# Designing a nanobody against a NUDIX protein

The target is a NUDIX domain-containing protein from Corynebacterium ammoniagenes.

Target sequence: MKHRIVLAVIVRDDRVLLGHRAPTRAWYANCWDVIGGHIELGESSERALVRECHEELGITVQRYQPVPVTLSDAEIEPSAFPVTQWEGEIRNMAPEEHDALRWFGPEDLGQLHLADPVYVDWLQGLLKHFQG

Starting nanobody, numbered sequentially along the chain: DVQLVESGGGSVQAGGSLRLSCAASGRTDGINVTAWFRQAPGKEREFVVAIDTDNGRTSYADSVKGRFTISVDNAKDTVYLQMNSLKPEDTAVYYCAAQVYDEDDDSLDLYWGLGTQVTVSS

Computed backbone of the complex, before any changes:
């Protein structure tokens, strides 16, 4: 069975929030990744989005929409949601998962060591869409 | 930038209590989350608890819920970990970590203390 994950694409001021995966993570350690986590058994992807953003960032998401994405790892089944509005101040409430959180503009993405190389073009496209 | 000094570690018998302190100094105005981790000999470092030092919201690892309590004294830039009902498996070096906002990079980065030893004997 594929690994079901949710991806929270947190967007602010033409930038996306990424987390630097802690060196002790089993998968994709020491790279920048989109905020997210596993969708639990019996949990919808929207519930997982709300839960992961609250647990990892300390925020309550308010405005989000589903978007398609296909990742390089065929064993991963992602459900992706740009998030453009939330309540609360972003905090790193899961420091065991990420040792840093940082905002990146579209011009920065191609220089990063990302958990999946498809993220460069994908995130740049999402950021352009939300520019208006 | 930020220095973290843990204290309050020591030896105690199972069922006992200890209170750890994490005192922050330097550029402490950027600290918004403080956490405790622990590392037992031969094991990977594991998460214990985190607290948002502005609003007091907490997140505990399941293994310590109901036994450990984190609190903050913002006037002293100090975070406390009250550890009750201690078990031999709580034996570890306990590390304080602080999430600090870096306005130059628009990032939230972790800073670590040097750790304090807690030993729980049966």
């Amino acid at each position: 069975m594929k690994h079901r994950i949710v991806l929270a694409v947190i967007v602010r001021d033409d930038r996306v929030l990424l987390g630097h995966r802690a060196p002790t993570r089993a998968w994709y350690a020491n790279c920048w990744d989109v905020i997210g986590g596993h969708i639990e058994l019996g949990e919808s992807s929207e519930r997982a989005l709300v839960r992961e953003c609250h647990e990892e960032l300390g925020i309550t998401v308010q405005r989000y929409q589903p978007v398609p994405v296909t990742l390089s790892d065929a064993e991963i089944e992602p459900s992706a949601f740009p998030v453009t509005q939330w309540e609360g101040e972003i905090r790193n409430m899961a420091p065991e998962e990420h040792d840093a959180l940082r905002w990146f503009g579209p011009e920065d993405l191609g220089q990063l060591h990302l958990a999946d190389p498809v993220y460069v073009d994908w995130l740049q496209g999402l950021l352009k869409h939300f520019q208006g | 930038d930020v220095q973290l000094v843990e204290s309050g570690g020591g030896s105690v018998q199972a069922g006992g209590s200890l209170r750890l302190s994490c005192a922050a100094s330097g550029r402490t105005d950027g600290i918004n989350v403080t956490a405790w981790f622990r590392q037992a000999p031969g094991k990977e470092r594991e998460f214990v608890v985190a607290i948002d030092t502005d609003n007091g919201r907490t997140s505990y690892a399941d293994s310590v819920k109901g036994r450990f309590t984190i609190s903050v004294d913002n006037a002293k830039d100090t975070v406390y970990l009250q550890m009750n009902s201690l078990k031999p498996e709580d034996t570890a070096v306990y590390y304080c970590a602080a999430q600090v906002y870096d306005e130059d990079d628009d990032s939230l980065d972790l800073y670590w203390g040097l750790g304090t030893q807690v030993t729980v004997s049966s």

All structures and outcomes here are computed predictions, and none has been confirmed by experiment.

## A50V

Problem: What happens when the nanobody's Ala50, in CDR2, grows into valine?

Solution: Predicted affinity increases greatly. Alanine only grazes target Met93, whereas valine rests against both Met93 and Pro95. Its two extra methyl groups probably fill a gap over this nonpolar patch. The variant becomes the reference, the best design so far, on which further substitutions are made.

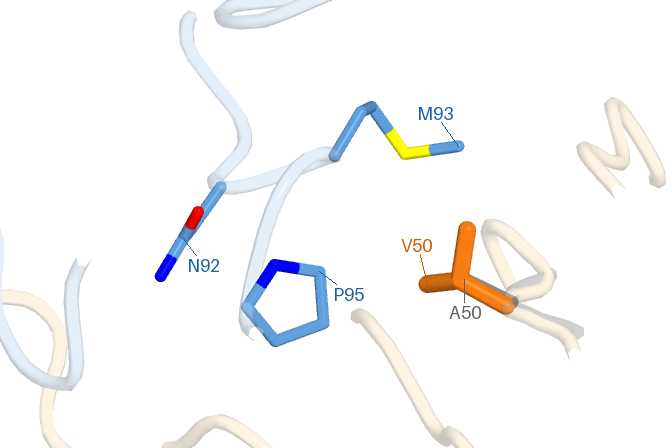
A50V beside target Asn92, Met93 and Pro95, with the old side chain gray, the new one orange and target residues blue. These views use one predicted model apiece and draw its polar contacts as dashes; the discussion ignores those that don't recur across predictions.

## D52Y

Problem: Can tyrosine replace Asp52 in CDR2?

Solution: The variant comes out far behind in the prediction and is dropped. Asp52 contacts target Met93 and forms a salt bridge with target Arg91. Tyrosine is uncharged and may be too bulky here, but the model finds no reliable binding arrangement, so its contacts are unknown.

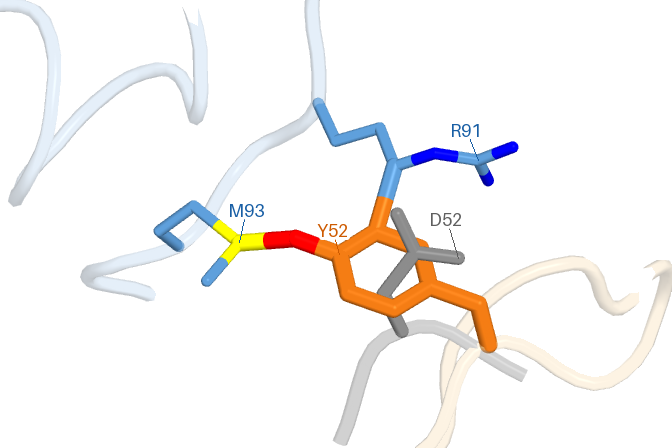
D52Y with target Arg91 and Met93.

## S107K

Problem: What does lysine do in place of Ser107 in CDR3?

Solution: It is predicted to weaken binding, so serine stays. Both residues lie against target Arg102, but lysine brings a positive charge close to arginine's, and repulsion is a likely cost. Elsewhere, nanobody Val33 gains contact with target Met93, while nanobody Gln99 loses its hydrogen bond to target Asn92.

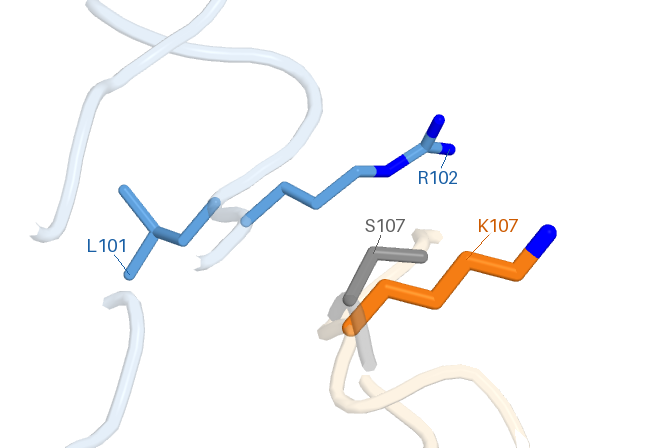
S107K near target Leu101 and Arg102.

## S107W

Problem: How does tryptophan fare at the same position?

Solution: Predicted binding is sharply reduced, and the reference stands. Like serine, tryptophan contacts target Arg102, but the neighboring nanobody residue Leu108 loses touch with target Ile90. The large ring may be displacing this stretch of CDR3.

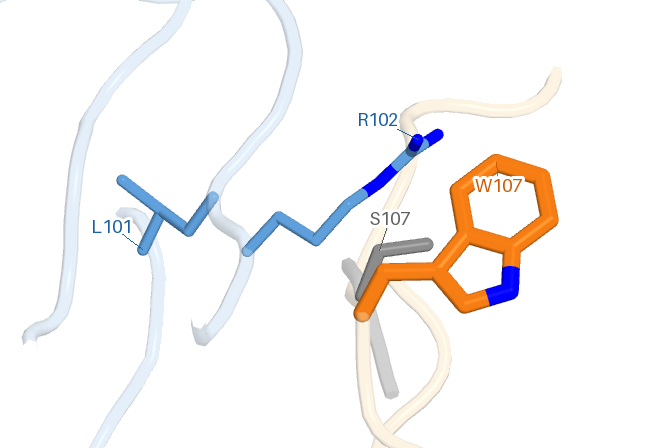
S107W beside target Leu101 and Arg102.

## R57K

Problem: Does exchanging Arg57 in CDR2 for lysine matter?

Solution: Predicted binding is essentially unchanged, and arginine is kept. Arg57 lies against His54 in a target helix and hydrogen bonds to it, including to its backbone. Lysine only brushes His54 and Met93. Those hydrogen bonds therefore seem dispensable, at least when a flexible, positive side chain remains.

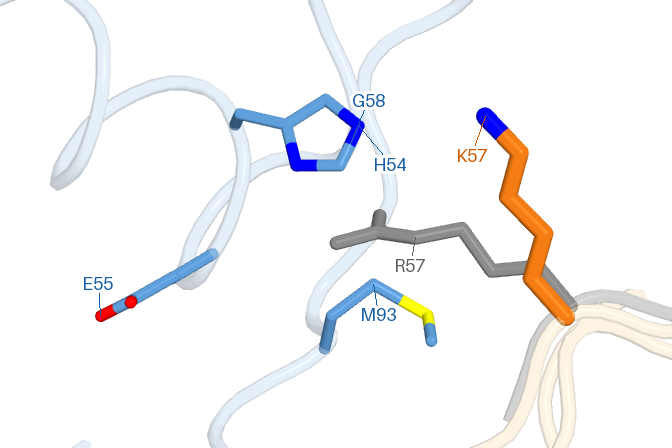
R57K with target His54, Glu55, Gly58 and Met93.

## D109L

Problem: What follows when Asp109 in CDR3 becomes leucine?

Solution: Predicted affinity increases, making A50V/D109L the reference. Both side chains make only glancing contact with target Asp99, Ala100 and Arg102, so direct packing does not explain the gain. Removing a negative charge near Asp99 may help. Elsewhere, nanobody Val33 gains contact with target Met93, and nanobody Gln99 trades its hydrogen bond to target Asn92 for contact with Arg91.

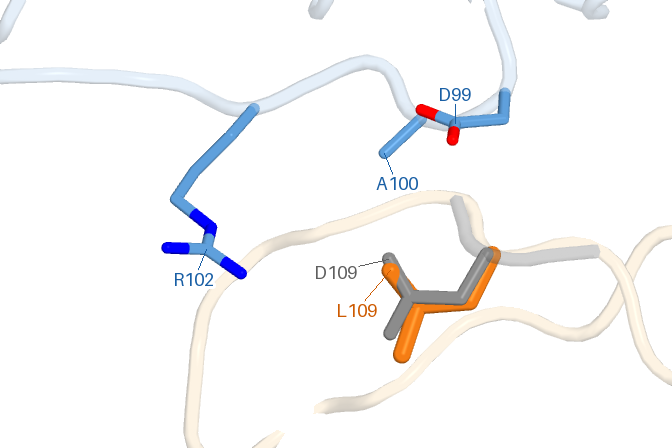
D109L near target Asp99, Ala100 and Arg102.

## D52N

Problem: Can asparagine, aspartate's neutral counterpart, stand in for the nanobody's Asp52?

Solution: Predicted affinity decreases steeply, so aspartate stays. Asn52 keeps the contact with target Met93 but loses the salt bridge to Arg91, and the nanobody's framework residue Phe47 loses contact with target Pro95. In this reference, the missing link to Arg91 is a plausible cause.

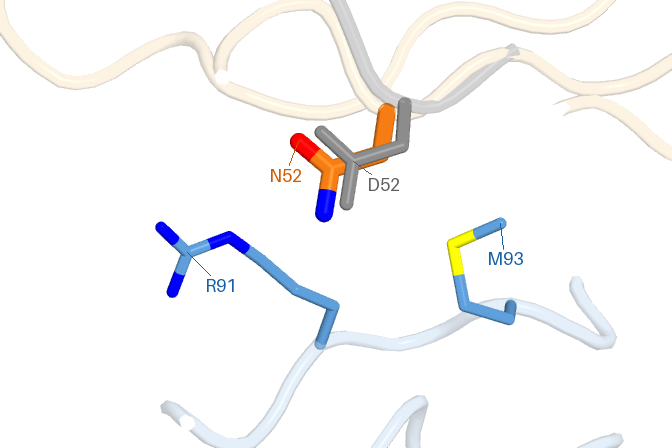
D52N beside target Arg91 and Met93.

## V50I

Problem: What is the effect of enlarging the nanobody's Val50 to isoleucine?

Solution: This variant falls far behind in the prediction and is set aside. Valine sits against target Met93 and Pro95, while the isoleucine variant yields no trustworthy model of the complex. The space may be too tight for one more carbon, although no clash can be confirmed.

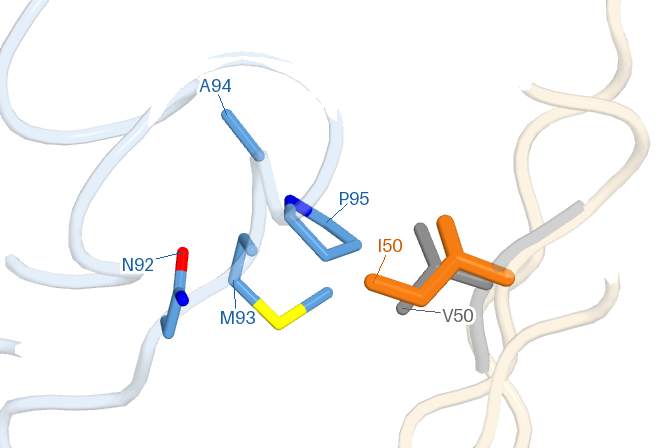
V50I with target Asn92, Met93, Ala94 and Pro95.

## D52E

Problem: How does glutamate, with the same charge and a longer reach, compare with the nanobody's Asp52?

Solution: It is predicted to weaken binding greatly, and the reference holds. Glu52 retains the salt bridge to target Arg91 and packs against both Arg91 and Met93, so the contacts do not account for the loss. Charge alone seems insufficient, and the position may require a short side chain.

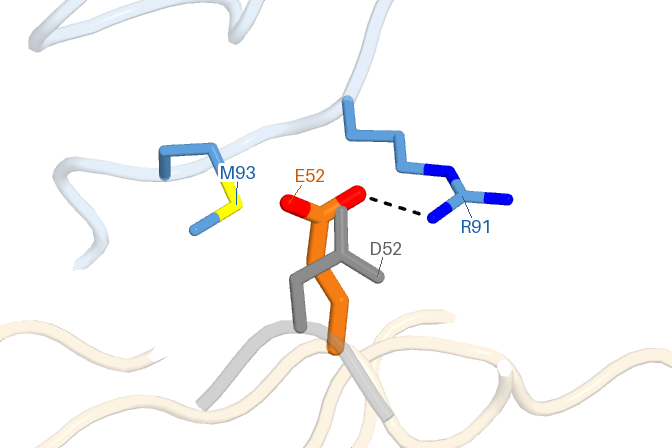
D52E near target Arg91 and Met93.

## N32T

Problem: What happens if threonine replaces Asn32 in CDR1?

Solution: Predicted binding is reduced, and asparagine remains. Either residue lies against target Arg91, but with threonine the adjacent nanobody residue Val33 loses contact with target Met93. Branching close to the backbone might shift the loop, though the evidence is thin.

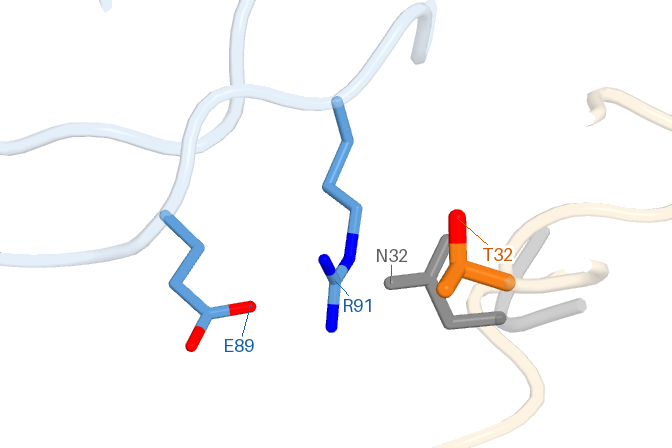
N32T beside target Glu89 and Arg91.

## D106P

Problem: Can proline take the place of Asp106 in CDR3?

Solution: Predicted affinity decreases sharply, and the substitution is discarded. Asp106 forms salt bridges with target Arg12 and Arg15, and its backbone hydrogen bonds to that of Trp103 in a target strand. Proline, lacking both a charge and a backbone NH, still touches Trp103 but loses all these bonds. A new contact between nanobody Asp52 and target Arg91 does not compensate.

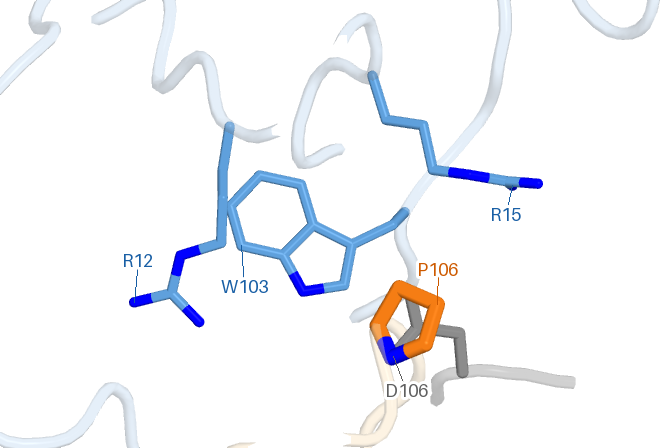
D106P with target Arg12, Arg15 and Trp103.

## D106G

Problem: And what does glycine do at that position?

Solution: Glycine comes out behind in the prediction, though by less than proline, so Asp106 stays. The salt bridges and backbone hydrogen bond again disappear, leaving faint contact with target Leu101 and Trp103. Nanobody Val33 and Gln99 also lose contact with target Met93 and Arg91, respectively. Both variants suggest that aspartate anchors the loop, and proline's rigidity may add a further penalty.

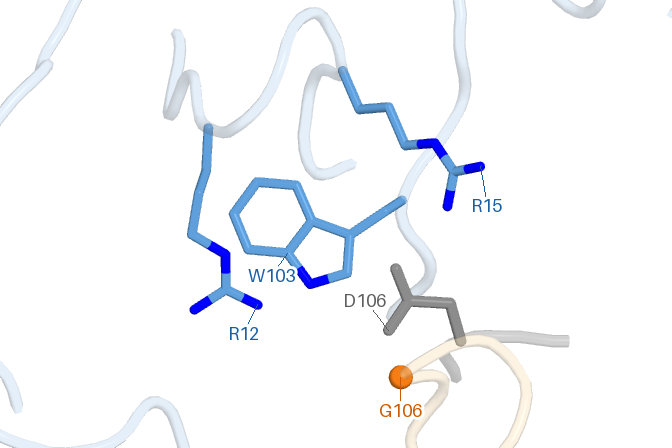
D106G near target Arg12, Arg15 and Trp103.

## S107E

Problem: What does a negatively charged glutamate do in place of the nanobody's Ser107?

Solution: Predicted affinity stays about level, and serine is retained. Glutamate keeps the contact with target Arg102 and adds one with Ala100, but forms no salt bridge. Meanwhile, nanobody Asp106 loses its bridge to target Arg15. The position appears to tolerate an acid better than a base without rewarding it.

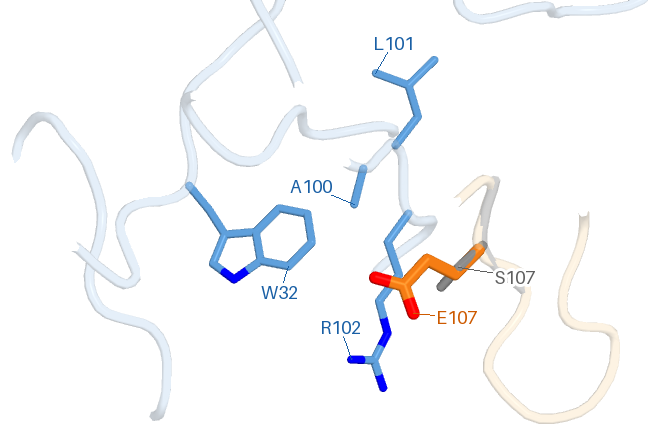
S107E with target Trp32, Ala100, Leu101 and Arg102.

## V50P

Problem: Can proline, which is close to valine in size, substitute for the nanobody's Val50?

Solution: Predicted binding is greatly reduced, so valine stays. Proline touches target Met93 but no longer reaches Pro95, and it may distort the nanobody's backbone. Nanobody Leu108 gains contact with target Arg91, while nanobody Asp106 loses its bridge to Arg15. With the alanine and isoleucine results, this suggests a site that is selective for both size and shape.

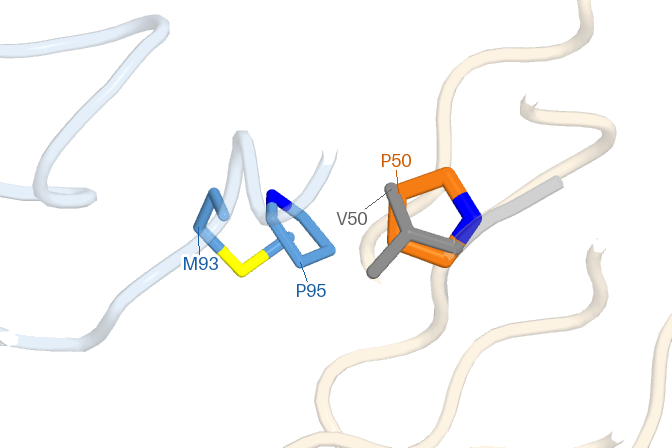
V50P beside target Met93 and Pro95.

## L110P

Problem: What does proline do in place of Leu110 in CDR3?

Solution: The variant comes out ahead in the prediction, and A50V/D109L/L110P becomes the reference. Leucine contacts target Pro95 and Asp99, whereas proline keeps only Asp99.

Other changes appear at a distance. Nanobody Asn32 gains hydrogen bonds to the backbone of target Ile90 and Asn92. Nanobody Val33 shifts from target Arg91 and Met93 to Asn92, and nanobody Asp52 loses contact with Met93. Proline may stiffen CDR3 and let the nanobody settle differently against this target loop.

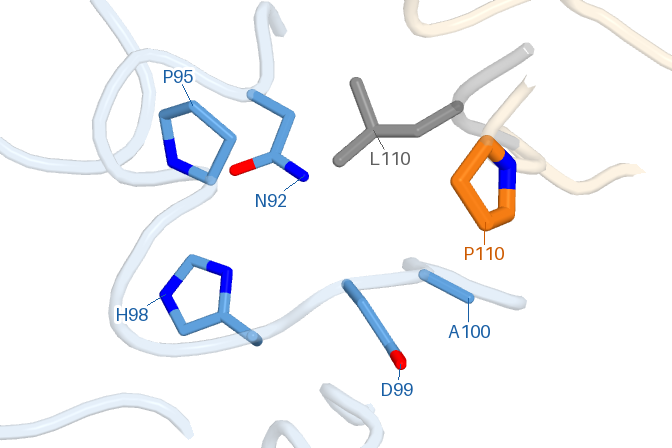
L110P with target Asn92, Pro95, His98, Asp99 and Ala100.

## D52N with Pro110 in place

Problem: How does replacing the nanobody's Asp52 with asparagine play out in this reference?

Solution: This time predicted binding is about unchanged, and aspartate is kept. Asn52 stays against target Arg91 and replaces the salt bridge with a hydrogen bond, which it did not make before. Nanobody Val33 also gains contact with Arg91, and nanobody Asp106 regains its bridge to target Arg15.

The two D52N variants differ only at position 110, so the substitution's predicted cost depends on its surroundings. A short side chain that still bonds to Arg91 may be enough.

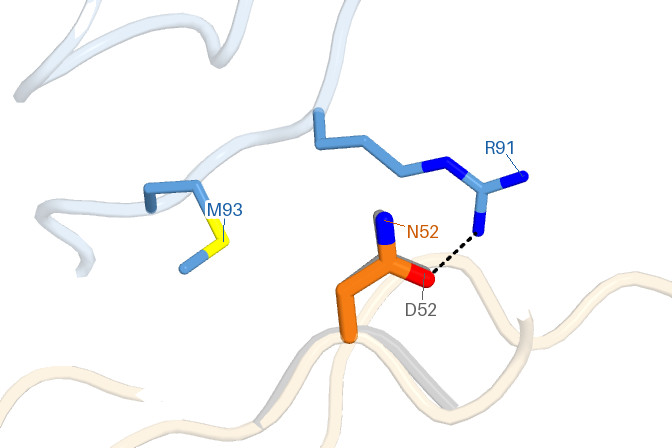
D52N in the Pro110 design, near target Arg91 and Met93.

## R57Y

Problem: Can tyrosine replace the nanobody's Arg57?

Solution: It is predicted to weaken binding, and the reference stands. Tyrosine keeps arginine's contacts with target His54 and Met93 but loses the hydrogen bonds to His54. Lysine lost those without penalty in an earlier reference, so the missing charge or the rigid ring is a likelier cause.

Nanobody Asn32 also loses its hydrogen bonds to the target backbone, and nanobody Val33 moves from target Asn92 back to Met93. Added packing by nanobody Asp52 and Leu108 does not make up the difference.

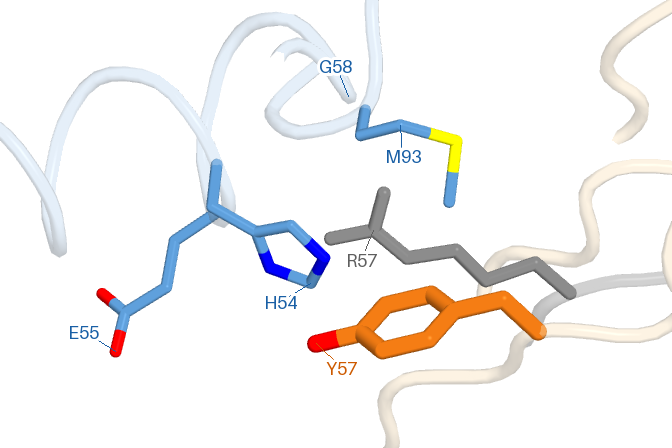
R57Y with target His54, Glu55, Gly58 and Met93.

## What this target wants from a binder

The best design overall is A50V/D109L/L110P. It comes out far ahead of the starting nanobody in the prediction, and its interface is modelled with confidence.

Final sequence: DVQLVESGGGSVQAGGSLRLSCAASGRTDGINVTAWFRQAPGKEREFVVVIDTDNGRTSYADSVKGRFTISVDNAKDTVYLQMNSLKPEDTAVYYCAAQVYDEDDDSLLPYWGLGTQVTVSS

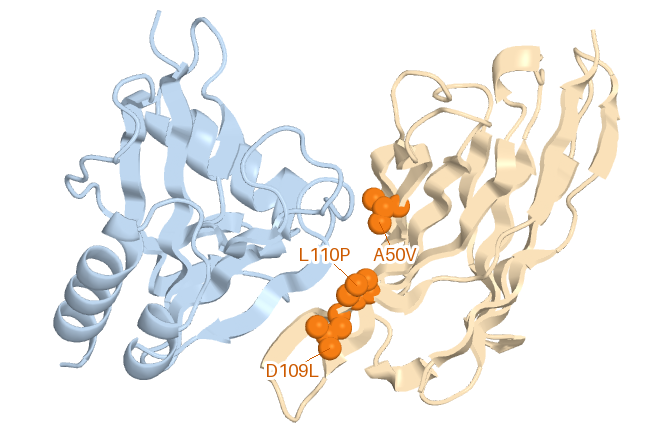
The final complex, with the target pale blue, the nanobody pale orange and side chains that differ from the start shown as orange spheres.

The predictions favor a close nonpolar fit over the target loop carrying Met93 and Pro95. Valine serves best among the residues tried at nanobody position 50. The untested framework residues Phe37 and Phe47 lie against target Pro95 and Glu96.

Around target Arg91, the predictions favor short polar side chains. Nanobody Asp52 and Asp54 form salt bridges with it, and Asn32 hydrogen bonds to the nearby target backbone. Asparagine matches aspartate at position 52 only with Pro110 present. Facing target His54, nanobody position 57 appears to suit a flexible, positive residue.

Along the target strand, the predictions favor Asp106 in CDR3, which pairs with target Arg12. Asp106 and nanobody Leu108 also make backbone hydrogen bonds to target Trp103 and Leu101, respectively. Serine or glutamate suits position 107, followed by leucine at 109 and proline at 110, although those last two gains may be indirect.

The predictions argue against isoleucine or proline at nanobody position 50, tyrosine or glutamate at 52, threonine at 32 and tyrosine at 57. In CDR3, they disfavor proline or glycine at 106, and lysine or tryptophan at 107, beside target Arg102.